Designing a minibinder for a Serratia NIPSNAP family protein

How does a small helical protein cover a greasy patch that has charges around its rim? That is the problem posed by this site on a NIPSNAP family protein from Serratia, where alanine, valine and isoleucine side chains lie among arginines, a lysine and glutamates. Burying nonpolar surface usually pays, but taking water away from an unpaired charge is costly.

The target sequence is: MTQVVEILQYRLKAGSGERFHTIMQEHSVPLHNQAGLVVLEYGLSLHASDAYYLMRLFDGVDEMEQVLHHFYHSSAWRAGPRAEIVALIEESHRVVLPYKNGTLPLVD

The starting minibinder, 67 residues long, is: MLEEELRRFYVREVAERLDITPEELERVIRATRAANGVPAEQAFERFRSAEEFRAFLAKLVRKIEQQ

A model of the two together, with the target as the first chain:
């Protein structure tokens, strides 16, 4: 089973980067950890104050889709940060790549 | 002005599609409107028509399905 890394890029509502990052640090990432999801990296993108990234690791594409479905439907997510996270994300773009033990995917 | 009954119908229909409660969907609506400067008591106001409200909900559906 080949591990995959999911890389999300969010375009946020203008001016909301710091608030979004606070929600990620205080609510979203702790909930991920409590649910057993692996967050590799997350934060504000260096190129723009309203661009954000999130990298998560899974044991394959099918496992990723199943785990994410359960996580986003959990009561902790729905009653916690979901509403404000949805409000602040204007667009979300996603790529899923092969992941080799402890390193970023290589071109080849 | 959006009529209360029509608003309630659309909120219920969309919430069912997303497998969330109408209260949860309303929370997302209020947060989204607040992020755009619309006070909570006016969250369901300032829609010119049912079509405008449905278009607003369609954008939220896409975001909720990702989060």

All structures and outcomes here come from computation, and none from measurement.

In the starting model, the binder's second helix lays V28, A31 and T32 against target A83, V86 and A87. At one end of this strip E24 forms a salt bridge with target R78, and at the other A35 and N36 meet target K13. The third helix brings K63 and I64 to target V86, and the terminal Q67 rests against target I85, V86 and I89. Each variant is built on the best design so far, called the baseline, and changes always refer to binder residues.

What does E24Y+K63E+Q67W do? It is predicted to impair binding severely. The variant gives up the acid paired with target R78, reverses the charge of a lysine that hydrogen bonds to the backbone of target V86 and I89, and enlarges the terminal residue. No reliable bound structure emerges, so any of these could be responsible.

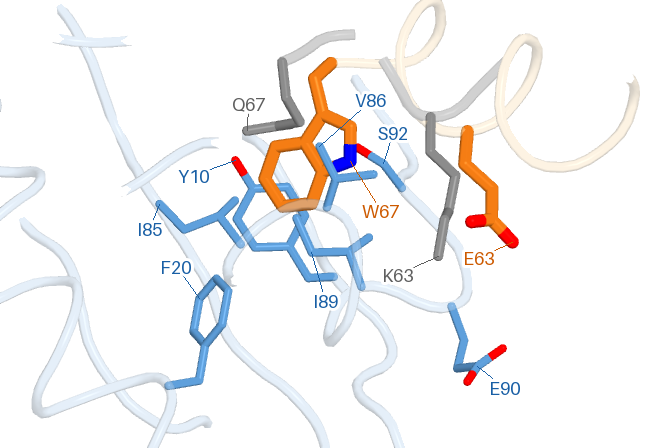
Q67W and K63E overlaid on the earlier pose near target I85, V86, I89 and E90, with old side chains gray, new ones orange and target residues blue. Dashes in these pictures mark polar contacts in a single prediction; only those that persist from model to model count as bonds in the text.

How about E24Y+I64V? This pair is computed to be strongly unfavorable, and the binder cannot be placed with confidence. Tyrosine cannot replace the salt bridge to target R78, while valine offers less surface to target V86. Both losses are plausible causes.

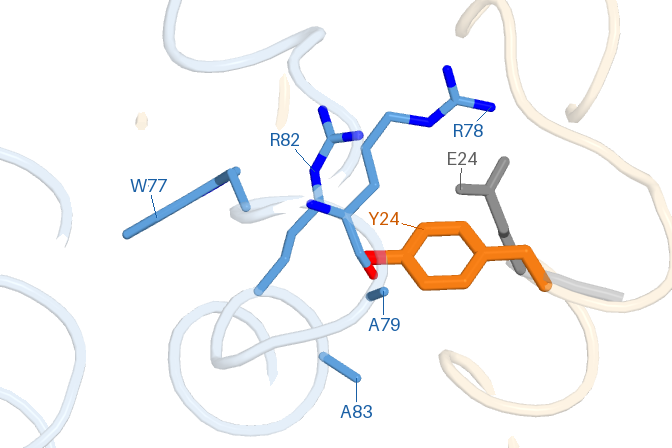
E24Y overlaid on the earlier pose near target W77, R78 and R82.

Does A35Y+N36W+Q67M make a difference? Predicted binding stays about the same, and the baseline stands. Both aromatic rings lean against target K13, and Y35 also reaches target L88 and hydrogen bonds to target E84. However, the hydrogen bonds to target K13 disappear, and M67 lacks the glutamine's contact with target I85. Gains and losses may cancel.

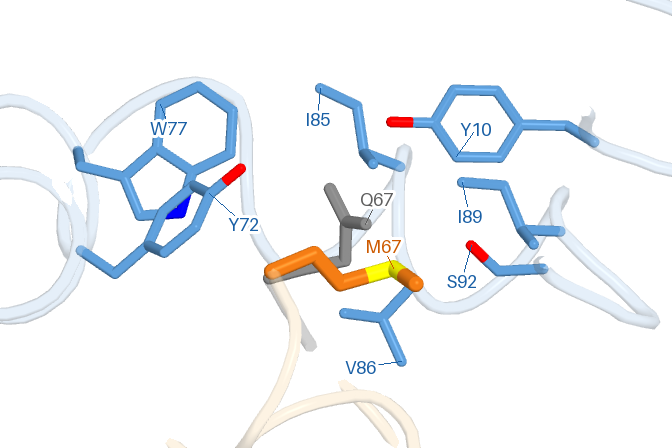
Q67M beside target W77, I85, V86 and I89.

What happens with I20D+T32K+N36G? The changes are predicted to diminish binding sharply, leaving no trustworthy pose. In the baseline, loop residue I20 grazes target R78 and R82, T32 sits against target A87, and N36 hydrogen bonds to target K13. Glycine removes that last side chain and may loosen the helix, while the new lysine could repel target K13.

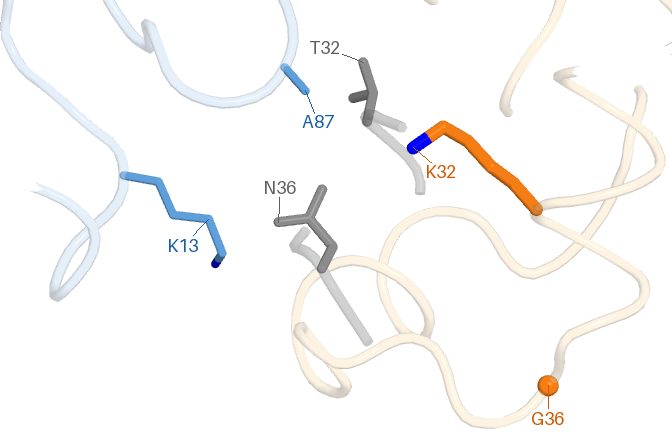
T32K and N36G overlaid on the earlier pose beside target K13 and A87.

Where does R27A+A34E+V61A lead? It is predicted to improve binding and becomes the baseline. R27 only brushes target R78 and A83, and alanine keeps just the light touch on A83. Removing a positive charge near a target arginine may help. Positions 34 and 61 make no lasting target contact before or after, though their contributions cannot be ruled out.

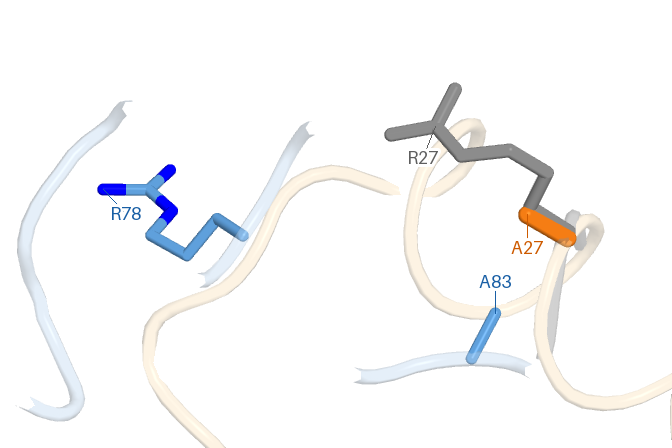
R27A beside target R78 and A83.

How does V28I+N36D fare? It is computed to be highly unfavorable. V28 lies against target A83 and V86, and N36 now only skims target K13. An extra carbon on a nonpolar patch and an acid near a lysine both sound reasonable, but no dependable pose results, and the old contacts do not explain why.

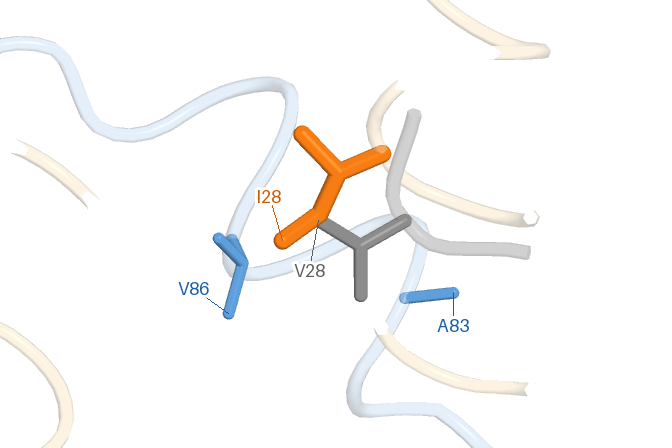
V28I overlaid on the earlier pose against target A83 and V86.

What of A31N+I64F+Q67V? This variant is predicted to impair binding, and its placement is uncertain. Asparagine puts a polar group where alanine meets target A83, phenylalanine adds bulk by target V86, and valine shortens the side chain lying across target I85 and I89. Any of them could disturb the fit.

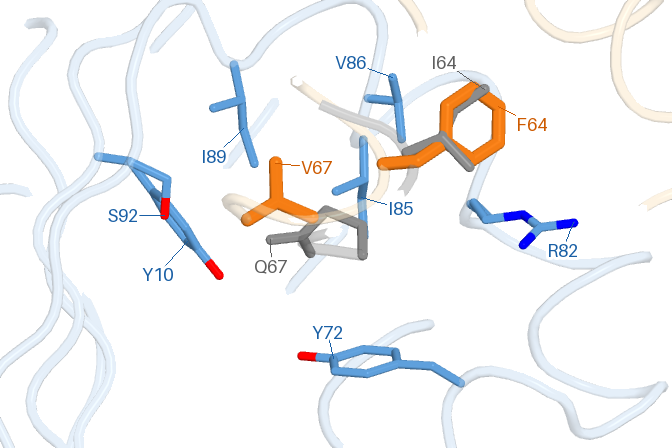
Q67V and I64F overlaid on the earlier pose near target R82, I85, V86 and I89.

What does E3S+V28I+N36D do? It is predicted to boost binding, and all three changes carry forward. I28 still covers target A83 and V86, while D36 forms a salt bridge with target K13, despite the like charge of target E90 nearby. A35 also settles against target A87, and I64 regains a backbone hydrogen bond to target R82. Only E3S separates this variant from V28I+N36D, so it makes the difference in this setting. Yet position 3 has no steady contact with the target, leaving the reversal unexplained.

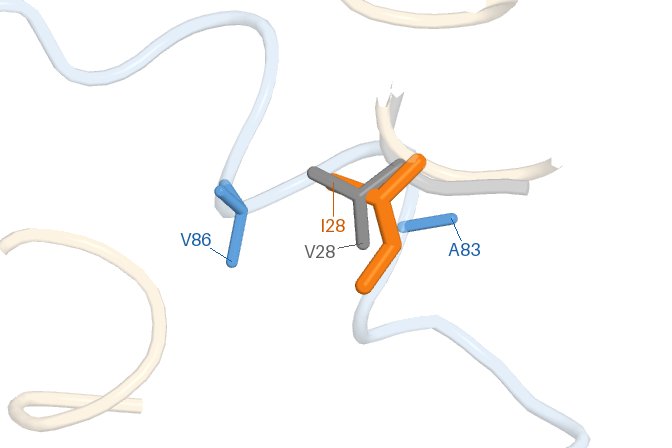
V28I against target A83 and V86.

How about D19E+T32H+I64V? Together they are predicted to diminish binding greatly. The changed positions largely keep their partners, with H32 against target A87 and V64 against target V86. Elsewhere, A35 leaves target A87 and binder K59 loses a salt bridge to target E90. Small shifts in fit may be spreading, although the contacts hardly account for so large a drop.

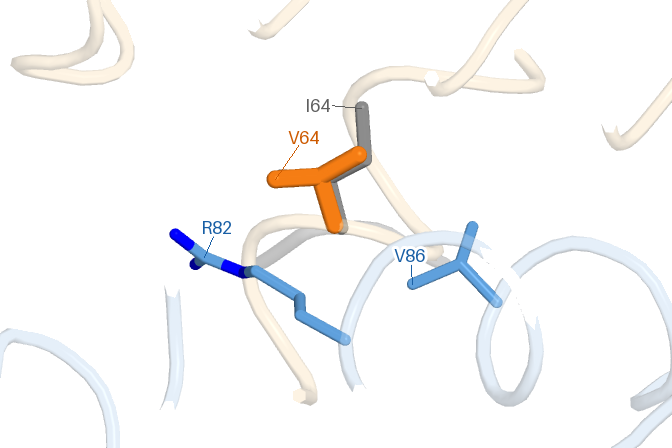
I64V beside target R82 and V86.

Does R33A+Q42K matter? The pair is computed to be favorable and joins the baseline. Neither position, one in the second helix and one in a loop, engages the target before or after. T32 even eases away from target A87, and the bridge from K59 to target E90 goes. The contacts offer no explanation, though alanine's preference for helices might contribute.

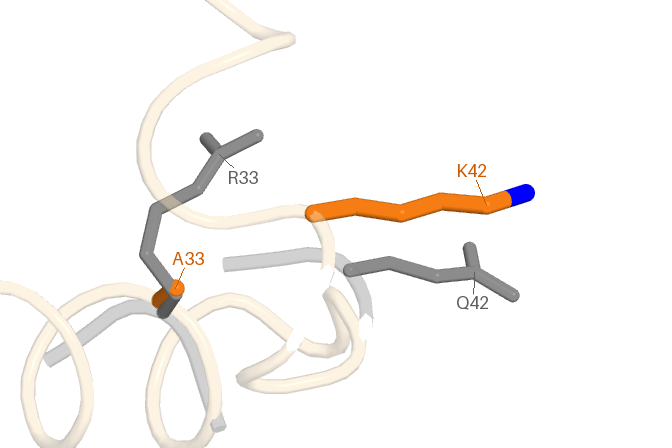
R33A and Q42K, with no target residue close enough to be drawn.

What happens with L60M+I64F? It is predicted to impair binding. Methionine grazes target V86 just as leucine does, but F64 rests on target R82 instead of V86 and loses its backbone hydrogen bond. Q67 also loses its backbone bond to target W77, and A35 leaves target A87, although E24 gains a bridge to target R82. The ring may fit this spot less well than isoleucine.

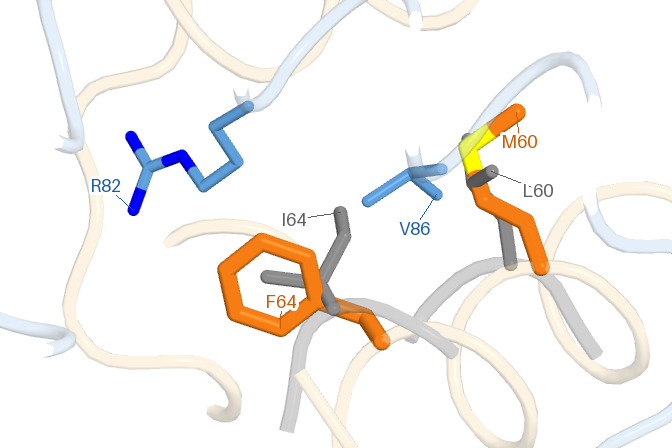
I64F and L60M near target R82 and V86.

How does D19N+I64M+Q67S turn out? It is computed to be unfavorable. Position 19 stays peripheral and M64 still covers target V86. Serine, however, lacks the glutamine's contacts with target I85, V86 and I89, along with the hydrogen bond to target Y10 seen in this baseline. A31 and A35 lose contacts too. New hydrogen bonds, including those from Q66 to target Y72 and S92, apparently do not repay the lost packing.

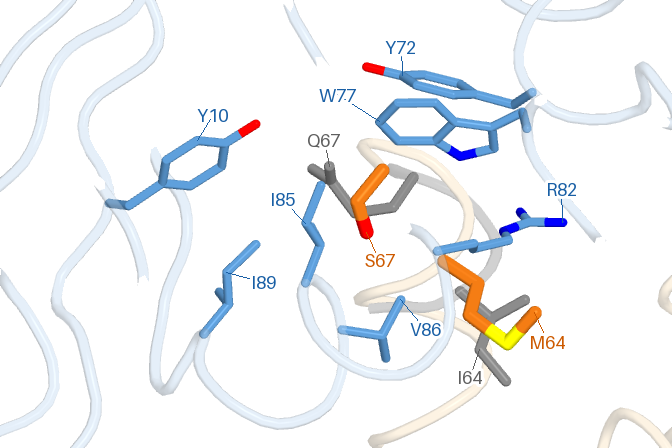
Q67S and I64M near target Y10, R82, I85, V86 and I89.

What of E13R+A33I+D36E? These changes are predicted to impair binding heavily. Binder positions 13 and 33 remain off the interface, and T32 returns to target A87, but E36 makes only glancing contact with target K13 where aspartate forms a salt bridge. The acid's length may matter as well as its charge, though this variant does not isolate it.

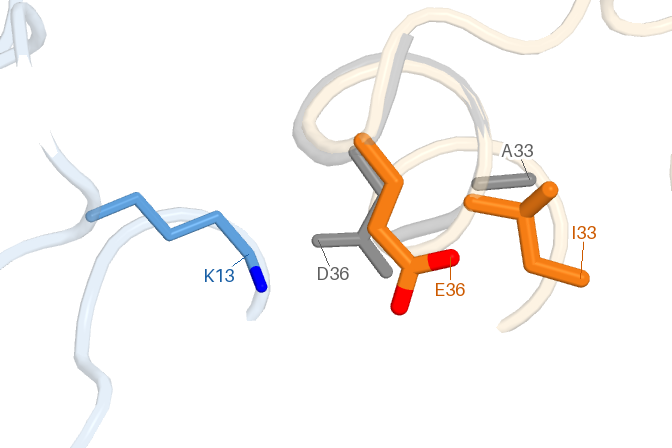
D36E and A33I with target K13.

Where does I20L+E24M+Q67A lead? It is predicted to diminish binding drastically, with no credible pose. I20L is a mild swap at the edge of the site. The likelier causes are methionine, which cannot pair with the charge of target R78, and alanine, which is too short to replace the glutamine's packing or its bond to target Y10.

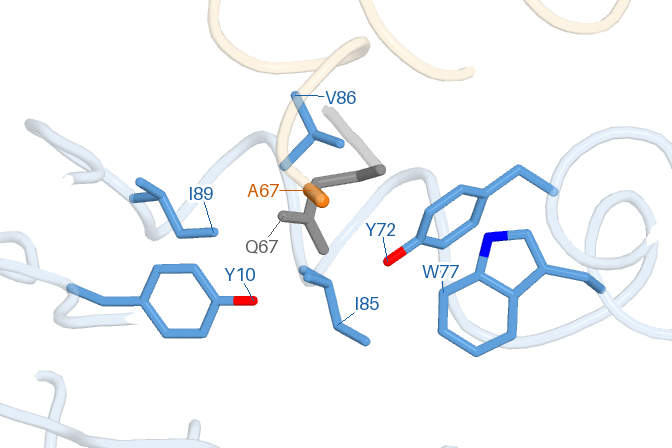
Q67A near target Y10, W77, I85, V86 and I89.

What does I20Q+E24W+I64A do? The combination is computed to be very unfavorable, and again the binder finds no convincing position. It makes a peripheral residue polar, trades the partner of target R78 for a bulky neutral ring, and removes most of the side chain at position 64 that covers target V86. Charge pairing and packing probably both suffer.

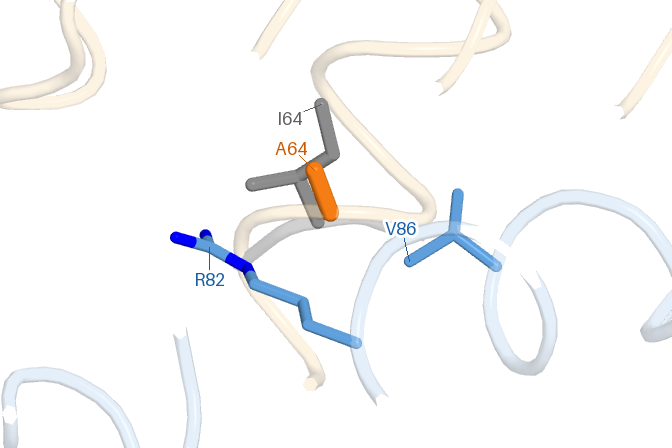
I64A beside target R82 and V86.

How about E24Y+L60Y+K63M? It is predicted to impair binding severely, and no reliable new contacts can be read. Besides removing the acid at position 24, it adds bulk near target V86. Methionine resembles lysine's greasy stem but lacks the amino group that can donate hydrogen bonds to the backbone of target V86 and I89, which may add to the cost.

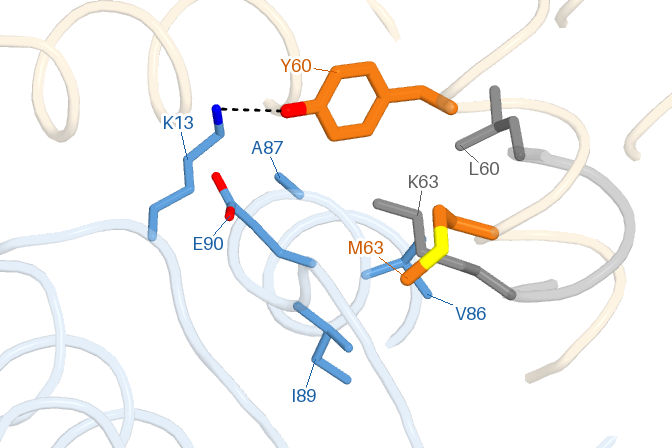
K63M and L60Y near target V86, A87, I89 and E90.

What happens with T32Q+Q66V? The pair is predicted to diminish binding. Q32 turns a faint contact into packing and a hydrogen bond to the backbone of target A87, and E24 gains a bridge to target R82, while V66 merely skims target Y72. But I28 loses target V86, suggesting that the added polar contacts come at the expense of central packing.

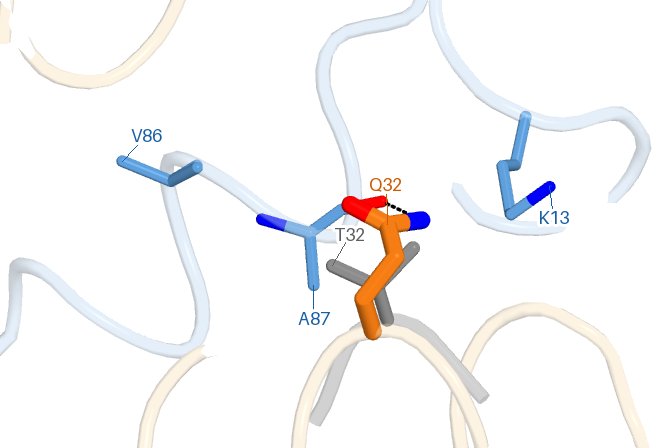
T32Q near target K13, V86 and A87.

How does A61V+I64V+Q66S fare? It is computed to be unfavorable. Position 61 stays off the target, and S66 loses only a light touch on target S92. V64 still meets target V86 but no longer makes the backbone hydrogen bond to target R82. Every variant containing I64V is predicted to do worse, which hints at a preference for isoleucine, although the change never appears alone.

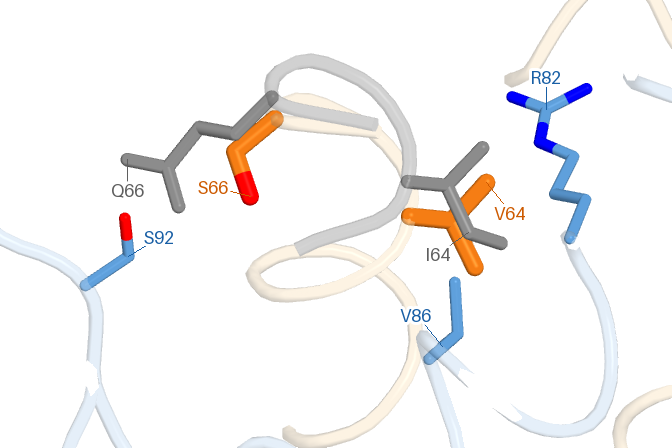
I64V and Q66S near target R82, V86 and S92.

What of E24D+A35N+K63V? It is predicted to diminish binding steeply. D24 keeps the salt bridge to target R78, but V63 touches target V86 and I89 without hydrogen bonding to them, and N35 abandons target K13 and A87 for a bond to target R19. D36 loses its salt bridge and I64 its backbone bond. New contacts between Q66 and target S92 seem too little to offset such widespread losses.

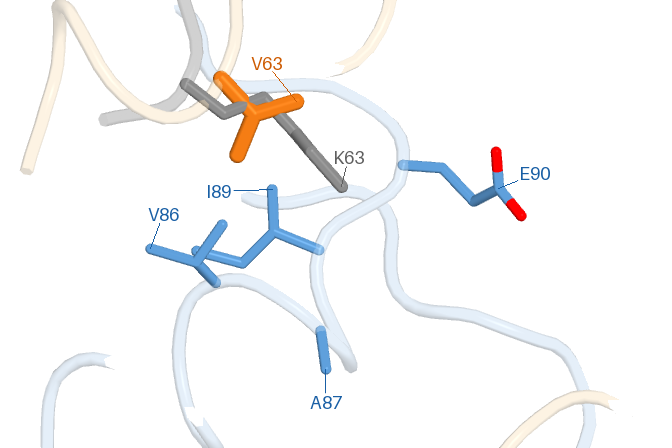
K63V near target V86, A87, I89 and E90.

The best design overall carries E3S+R27A+V28I+R33A+A34E+N36D+Q42K+V61A. Together these changes are predicted to improve binding greatly over the start, with moderate confidence in the modelled interface.

Its sequence is: MLSEELRRFYVREVAERLDITPEELEAIIRATAEADGVPAEKAFERFRSAEEFRAFLAKLARKIEQQ

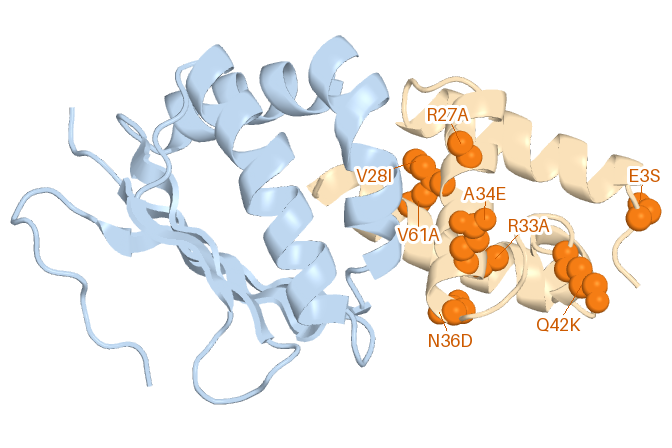
The final complex, with the target pale blue, the binder pale orange and side chains that differ from the start shown as orange spheres.

For this target, the predictions favor a nonpolar center of modest size: binder I28, A31 and I64 over target A83 and V86, with A35 beside target A87. At the rim they favor acids facing the target's positive charges, with glutamate at position 24 for target R78 and aspartate at position 36 for target K13, bearing in mind that I28 and D36 are favored only alongside E3S. They also favor long polar side chains that both pack and hydrogen bond, namely K63 at the backbone of target V86 and I89, and Q67 across the nonpolar patch to target Y10.

The changes to avoid, all inferred from variants with several changes at once, are removing the acid at position 24, replacing the lysine at 63, resizing the isoleucine at 64, shortening the glutamine at 67 and enlarging the threonine at 32. Positions with little or no target contact are worth exploring, since every predicted improvement includes at least one.